Engineer: The target is major sperm protein from Pristionchus, and the binder is a nanobody. How does the starting design sit?

Target sequence: MSTIKRGLKIEPEDIITFSGDLSKEVRVTFSVTNKSDQKLAYKIKCTKNDAFKISNAIDVIPSGQQRQITITYRPIAEEISDRHHIGIYYIPAPEGCTANSVWKEHYGPPCGEYRLRINMDPTQE

Starting nanobody: QVQLQESGGGVVGPGGSLRLACAFSGRTISDFDMAWFRQTPGEERDFVAAISSSGGRTSYGDFVEGRFTITRDNAKNTVNLQMNFLKPEDTADYYCAAYRDPPDSLPETYWGQGTQVTVSS

Folding the sequences together gives this model.
Amino acid sequence: MSTIKRGLKIEPEDIITFSGDLSKEVRVTFSVTNKSDQKLAYKIKCTKNDAFKISNAIDVIPSGQQRQITITYRPIAEEISDRHHIGIYYIPAPEGCTANSVWKEHYGPPCGEYRLRINMDPTQE
Amino acid sequence: QVQLQESGGGVVGPGGSLRLACAFSGRTISDFDMAWFRQTPGEERDFVAAISSSGGRTSYGDFVEGRFTITRDNAKNTVNLQMNFLKPEDTADYYCAAYRDPPDSLPETYWGQGTQVTVSS
Repeated sequence: MSTIKRGLKIEPEDIITFSGDLSKEVRVTFSVTNKSDQKLAYKIKCTKNDAFKISNAIDVIPSGQQRQITITYRPIAEEISDRHHIGIYYIPAPEGCTANSVWKEHYGPPCGEYRLRINMDPTQE
Repeated sequence: QVQLQESGGGVVGPGGSLRLACAFSGRTISDFDMAWFRQTPGEERDFVAAISSSGGRTSYGDFVEGRFTITRDNAKNTVNLQMNFLKPEDTADYYCAAYRDPPDSLPETYWGQGTQVTVSS
């Protein structure tokens, strides 16, 4: 049985950048690829949920497949610090289970995790 | 400051028993799911057992085959792993882990230093 291994490939690896006119809504996409030989369930969380909304934050992903994840920045009054992250977590997904059921029944650490630092760059055009 | 300290490891013959303990400090254990993992040199950690924060649910790695039992005592801030019918392939460093997934922040995971279990052939 597989244990904690690097089962996903996340692109970009370390930083996700929101640029342009940050007084307006900005959308950025990153990809998640299942590099393992088994079906996985993933979930994606953010440290600043009032400003960043995540599409398809919980889903199953068959071996070898990829998902595109869109994060929408919706401006708020406070300045966004440089300490915020997107976390990506995964566990095995047995056949016949939905992503929500697998995560609801799971307890203890996930099989692996990845983090993307959120970078806000209003100077880029 | 959260800290986990494992104890109870040692050397035992095949078919023997050991009881591992994990002392949790800095916060109450009651908010955390608790787990045991094991690791041999050059490999990633293998899941051994987990127990939900309420204590109502437990799960085990397939290799356990009914031989190990995880329990928790929230009043003492401890978790135990009773290991019976030990085999040479159970030889590893055993790590205690504490996990919670709060709704408004990223999951928190804390690891202990590990305790060695050696099953001599």

Analyst: All structures and outcomes here are computed predictions, not measurements. Numbering runs sequentially along each chain, without an antibody scheme.

The binder's CDR3 lies across the target's strands. Its D101 forms salt bridges with target K43 and K45, its L106 rests against target K45, C46, T47 and R115, and its P107 meets target K45 and Y89. The binder also holds a target loop running from Y107 to P110. Binder D33 and CDR2 gather around that loop's tyrosine, while binder F37, Y99 and T109 cover the rest.

Engineer: What does T109F in CDR3 do?

Analyst: Predicted affinity is lower, so the starting design remains the template, the best design so far and the basis for the next candidate. Threonine touches only target P109, whereas phenylalanine also reaches Y89, P110 and E113. That broader contact doesn't explain the drop.

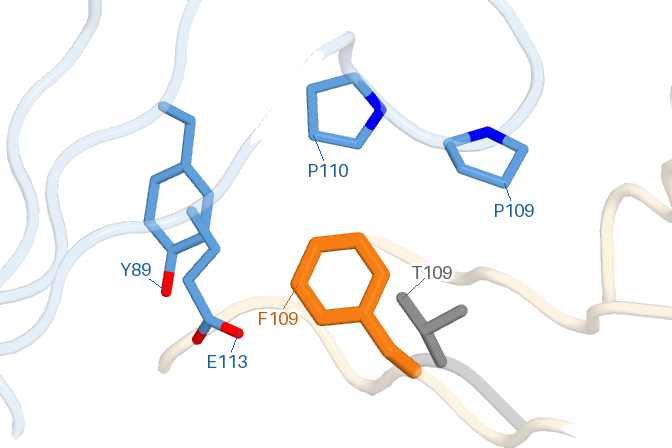
Binder T109F beside target Y89, P109, P110 and E113, with the old side chain gray, the new one orange and target residues blue. These views use one predicted model apiece and draw its polar contacts as dashes; the description keeps to bonds found in a majority of the models.

Engineer: And P103E/P107W, both in CDR3?

Analyst: This candidate ranks higher and becomes the template. Where proline met target K45 and Y89, tryptophan lies against Y89, W103, H106 and P110, with a backbone hydrogen bond to Y89. Binder position 103 only grazes target K45 and N49 either way. A large ring among the target's rings plausibly supplies the gain, though neither substitution is isolated.

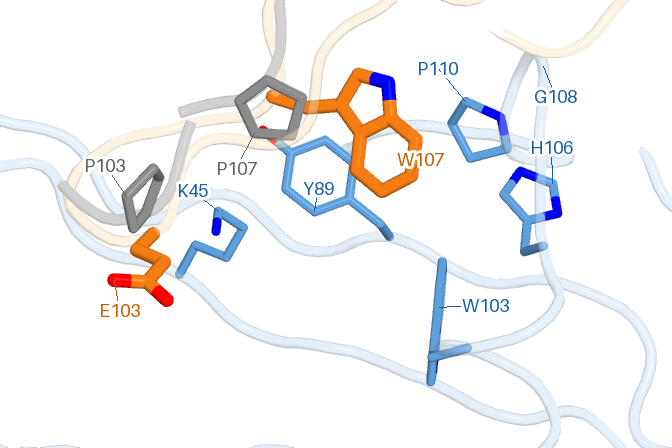
Binder P103E/P107W with target K45, Y89, W103, H106, G108 and P110.

Engineer: How about S52R/D101F, in CDR2 and CDR3?

Analyst: The calculation disfavors it. Arginine keeps serine's contact with target Y107 and adds hydrogen bonds to the target backbone at K104 and H106. Phenylalanine touches target K43, K45 and Y89, but cannot replace aspartate's salt bridges to those lysines, which may be the cost. The pose also shifts, and binder D33 lets go of the target loop.

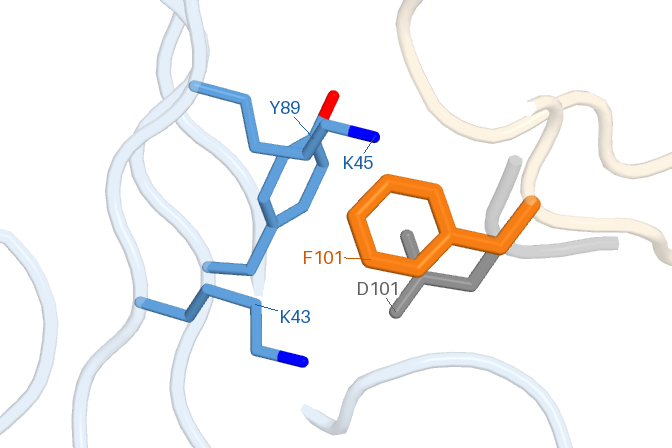
Binder D101F with target K43, K45 and Y89.

Engineer: What happens with S52T/L106R?

Analyst: It underperforms in silico. The pose shifts, and threonine only brushes target Y107. In CDR3, arginine gives up leucine's fit against target K45, C46, T47, G87 and R115, and brings a positive charge near R115. Repulsion and lost packing probably both contribute.

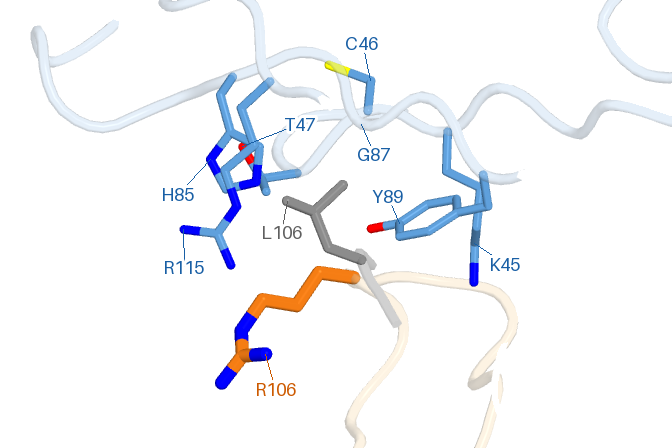
Binder L106R among target K45, C46, T47, G87 and R115.

Engineer: And D33F alone, in CDR1?

Analyst: That substitution is predicted to be harmful. Aspartate sits against target Y107 and G108 and hydrogen-bonds to the G108 backbone, while phenylalanine finds no lasting contact. Binder S52 and T58 also lose hold of target Y107, suggesting that the bulky ring unsettles the loop's seating.

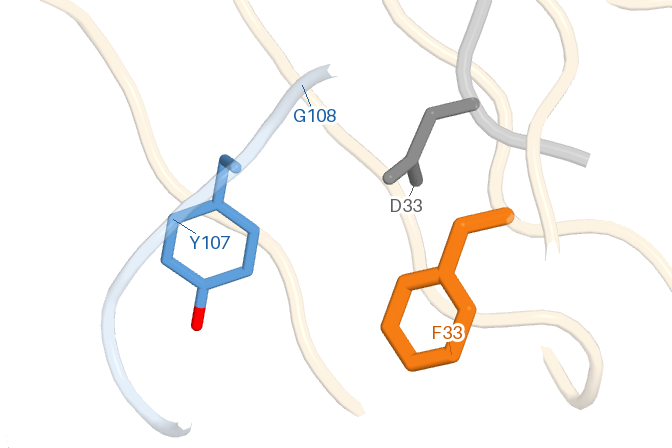
Binder D33F near target Y107 and G108.

Engineer: How does Y99R/L106N in CDR3 fare?

Analyst: It ranks far lower. No reliable pose emerges, so the new contacts are unknown. In the template, tyrosine covers target G108 and P109 and leucine lies on the strands, so making both more polar may remove support from both areas.

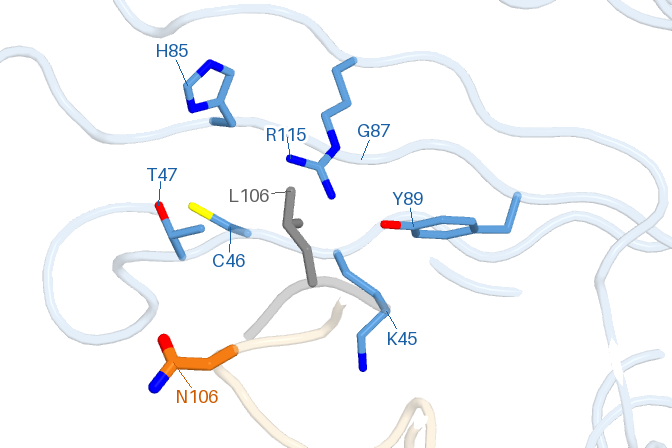
Binder L106N laid onto the template's pose, near target K45, C46, T47, G87 and R115.

Engineer: What about S52D/Y99E?

Analyst: Predicted affinity falls. Aspartate still meets target Y107, and glutamate still meets target G108 and P109. Elsewhere, contacts slip, including binder D33 with target G108 and binder L106 with target G87. Charged groups may suit this loop less well, but their effects can't be separated.

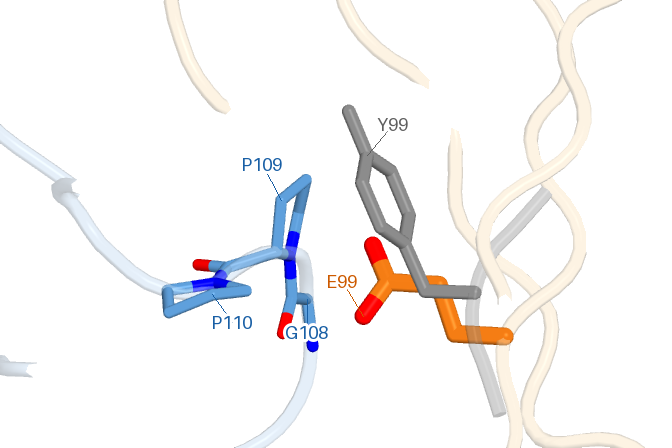
Binder Y99E beside target G108, P109 and P110.

Engineer: And Y99R/L106V?

Analyst: The calculation strongly disfavors this pair. Arginine retains tyrosine's contacts and hydrogen-bonds to the backbone of target G108. The shorter valine keeps target K45, C46 and T47 but trades G87 and R115 for H85. The pose moves too, and either substitution could be responsible.

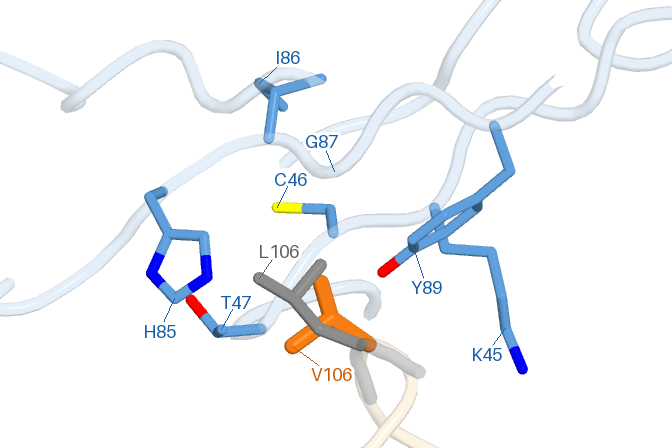
Binder L106V with target K45, C46, T47, H85 and G87.

Engineer: What does Y99R do by itself?

Analyst: Predicted affinity is much lower, so this substitution could account for much of the loss in the pairs containing it. Arginine touches target G108 and P109 just as tyrosine does, although binder E44 loses a salt bridge to target K5. The contacts hardly explain so large a drop. Perhaps a flat ring fits glycine and proline better than a flexible, charged chain.

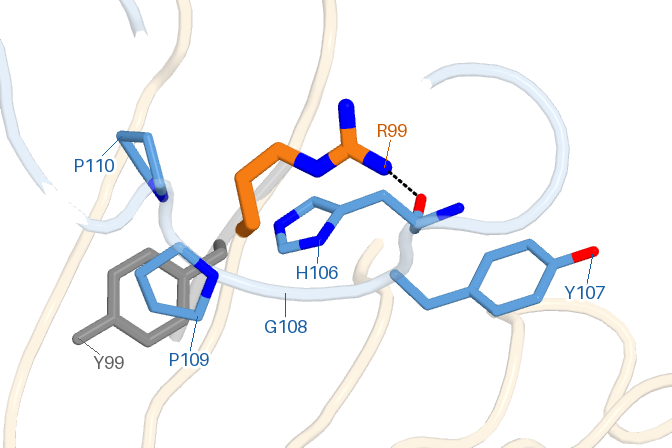
Binder Y99R along target residues H106 to P110.

Engineer: How about D33E/W107R?

Analyst: It underperforms by a wide margin in silico. Glutamate preserves the hydrogen bond to target G108 but loses aspartate's packing. Arginine holds target Y89 and reaches C111, yet abandons W103, H106 and P110. With those backbone bonds to G108 and Y89 intact, lost packing is a likely cause.

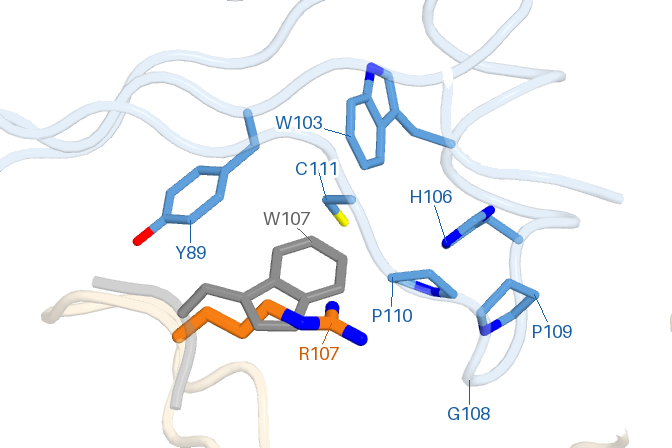
Binder W107R with target Y89, W103, H106, P110 and C111.

Engineer: What does T109F do on the present template?

Analyst: Here it is predicted to be helpful, and it joins P103E/P107W in the template. Threonine has no stable contact in this background, while phenylalanine rests on target P109 and P110. Binder D33, I51 and S52 gain hydrogen bonds to target Y107, though D33 releases target G108. Since the same substitution ranks lower on the starting design, its value depends on context, possibly on the nearby binder W107.

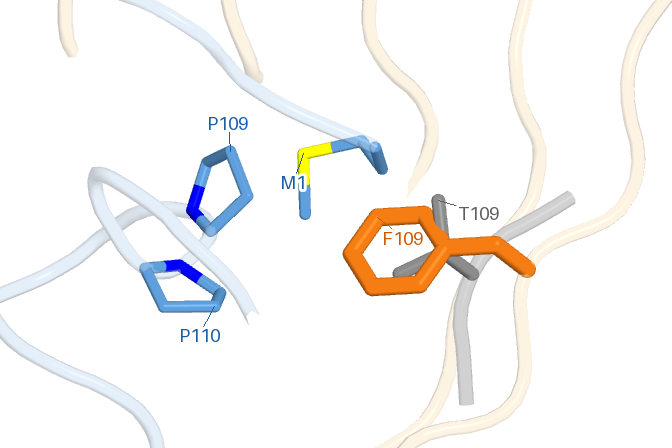
Binder T109F with target M1, P109 and P110.

Engineer: And W107F/F109Y?

Analyst: The calculation favors it, and it becomes the template. At binder 107, the smaller ring keeps target Y89 and P110 and exchanges P109 for W103. The backbone bond to target Y89 stays, while that to R115 goes. Binder Y109 still covers both target prolines and adds packing and a hydrogen bond with target E113. The pose shifts, so the gain may reflect how the rings fit together.

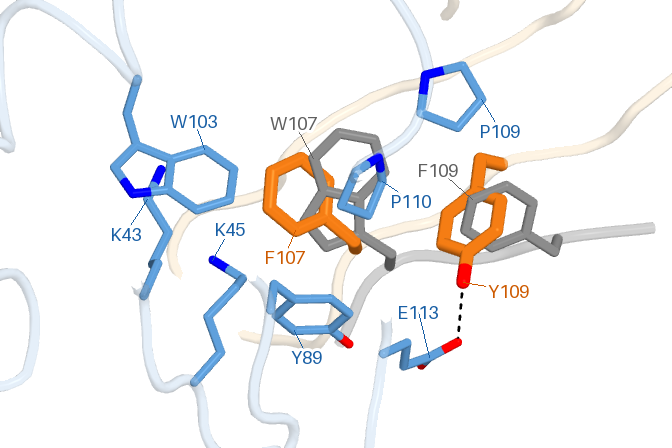
Binder W107F/F109Y among target Y89, W103, P109, P110 and E113.

Engineer: What comes of Y99G/S105N in CDR3?

Analyst: It ranks lower. Asparagine maintains serine's backbone hydrogen bond to target K45. Glycine scarcely reaches target G108, whereas tyrosine in this template spans target Y107 to P109 and bonds to the G108 backbone. Removing the ring seems the likelier cause.

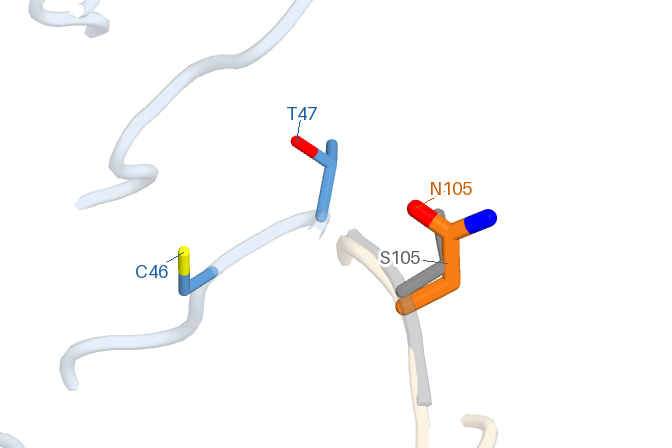
Binder S105N near target C46 and T47.

Engineer: And Y99N/D104Y, in the same loop?

Analyst: That pair is predicted to be very harmful. Asparagine sustains none of tyrosine's contacts. Binder 104 stays peripheral, skimming target C46, T47 and N49 before and K45 afterward. The nanobody adopts a different pose, perhaps because it loses its hold on the target loop.

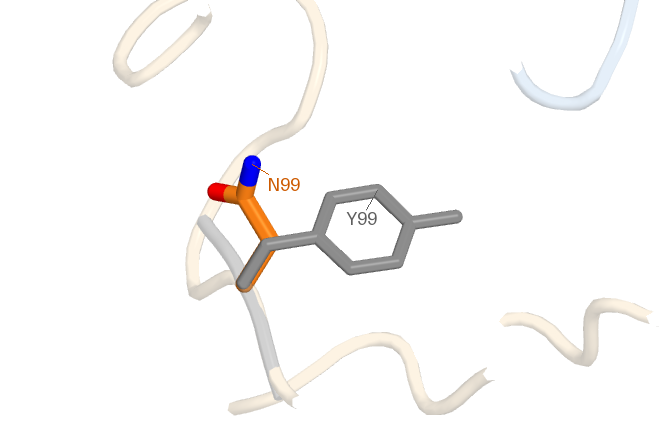
Binder Y99N, with the old binder laid onto the new pose and no target residue close enough to draw.

Engineer: How does F107M/Y109F compare?

Analyst: It ranks about level, and the template stays. Methionine keeps the ring's contacts with target Y89, W103 and P110 and adds K43 and K45. Binder F109 loses the hydrogen bond to target E113 but keeps the packing and adds target Y89. Apparently neither a ring at binder 107 nor that bond is essential, though the changes could offset each other.

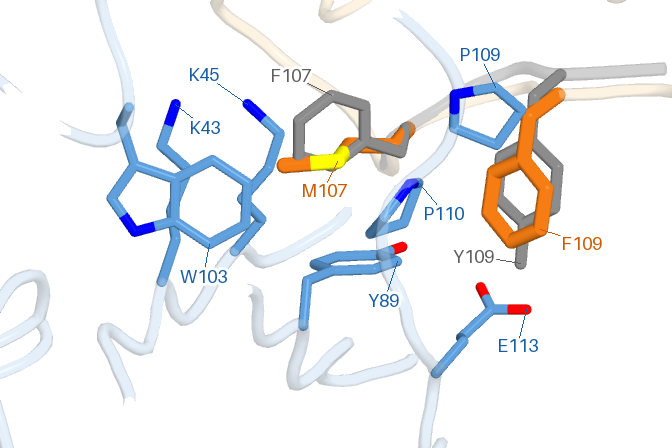
Binder F107M/Y109F with target K43, K45, Y89, W103, P109, P110 and E113.

Engineer: What about D101E/L106E?

Analyst: Predicted affinity drops sharply, and the model gives no trustworthy pose from which to read contacts. Lengthening aspartate might disturb its salt bridges to target K43 and K45, while replacing leucine puts a charge where a nonpolar chain lay against the strands.

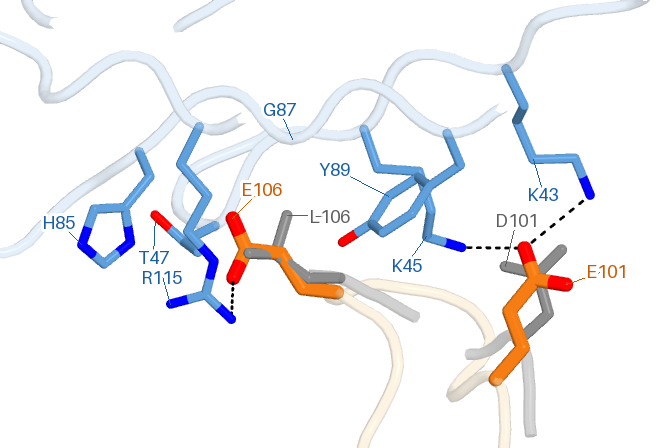
Binder D101E/L106E with target K43, K45, T47, G87 and R115.

Engineer: Which design comes out best overall?

Analyst: The one carrying P103E/P107F/T109Y, which ranks far above the start and has a confidently predicted interface.

Its sequence is: QVQLQESGGGVVGPGGSLRLACAFSGRTISDFDMAWFRQTPGEERDFVAAISSSGGRTSYGDFVEGRFTITRDNAKNTVNLQMNFLKPEDTADYYCAAYRDPEDSLFEYYWGQGTQVTVSS

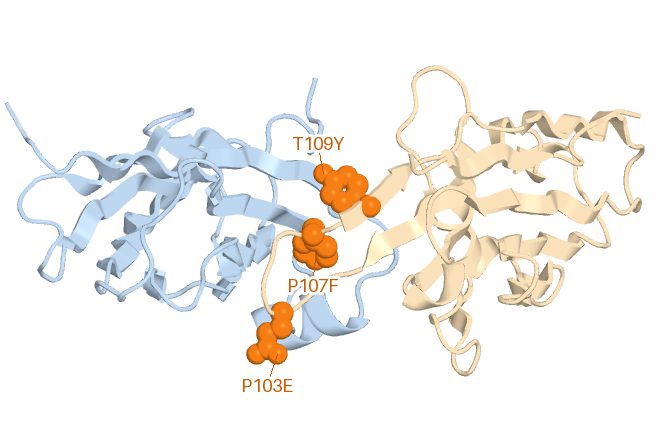
The whole final complex, with the target pale blue, the binder pale orange and the side chains of P103E/P107F/T109Y as orange spheres.

Engineer: So what does this target want from a binder?

Analyst: The predictions favor a CDR3 that covers both the strands and the loop. On the strands, they favor binder D101 paired with target K43 and K45, and the nonpolar binder L106 beside target C46 and T47, although both are changed only in paired substitutions. Binder 107 is best served by a sizeable hydrophobic side chain against target Y89, W103 and P110, such as phenylalanine, or methionine alongside binder F109.

On the loop, they favor tyrosine at binder 99 over target G108 and P109, and an aromatic ring at binder 109 once P103E and a larger residue at 107 are present. Binder F47, A50 and S59 cradle target Y107, with binder F37, A97 and W111 supporting the adjoining glycine and proline.

The clearest thing to avoid is arginine at binder 99. The calculation also disfavors phenylalanine at binder 33, and candidates that otherwise replace Y99, alter D101 or L106, or put arginine at 107. Extra contact alone doesn't ensure higher predicted affinity, so each substitution needs judging alongside its neighbors.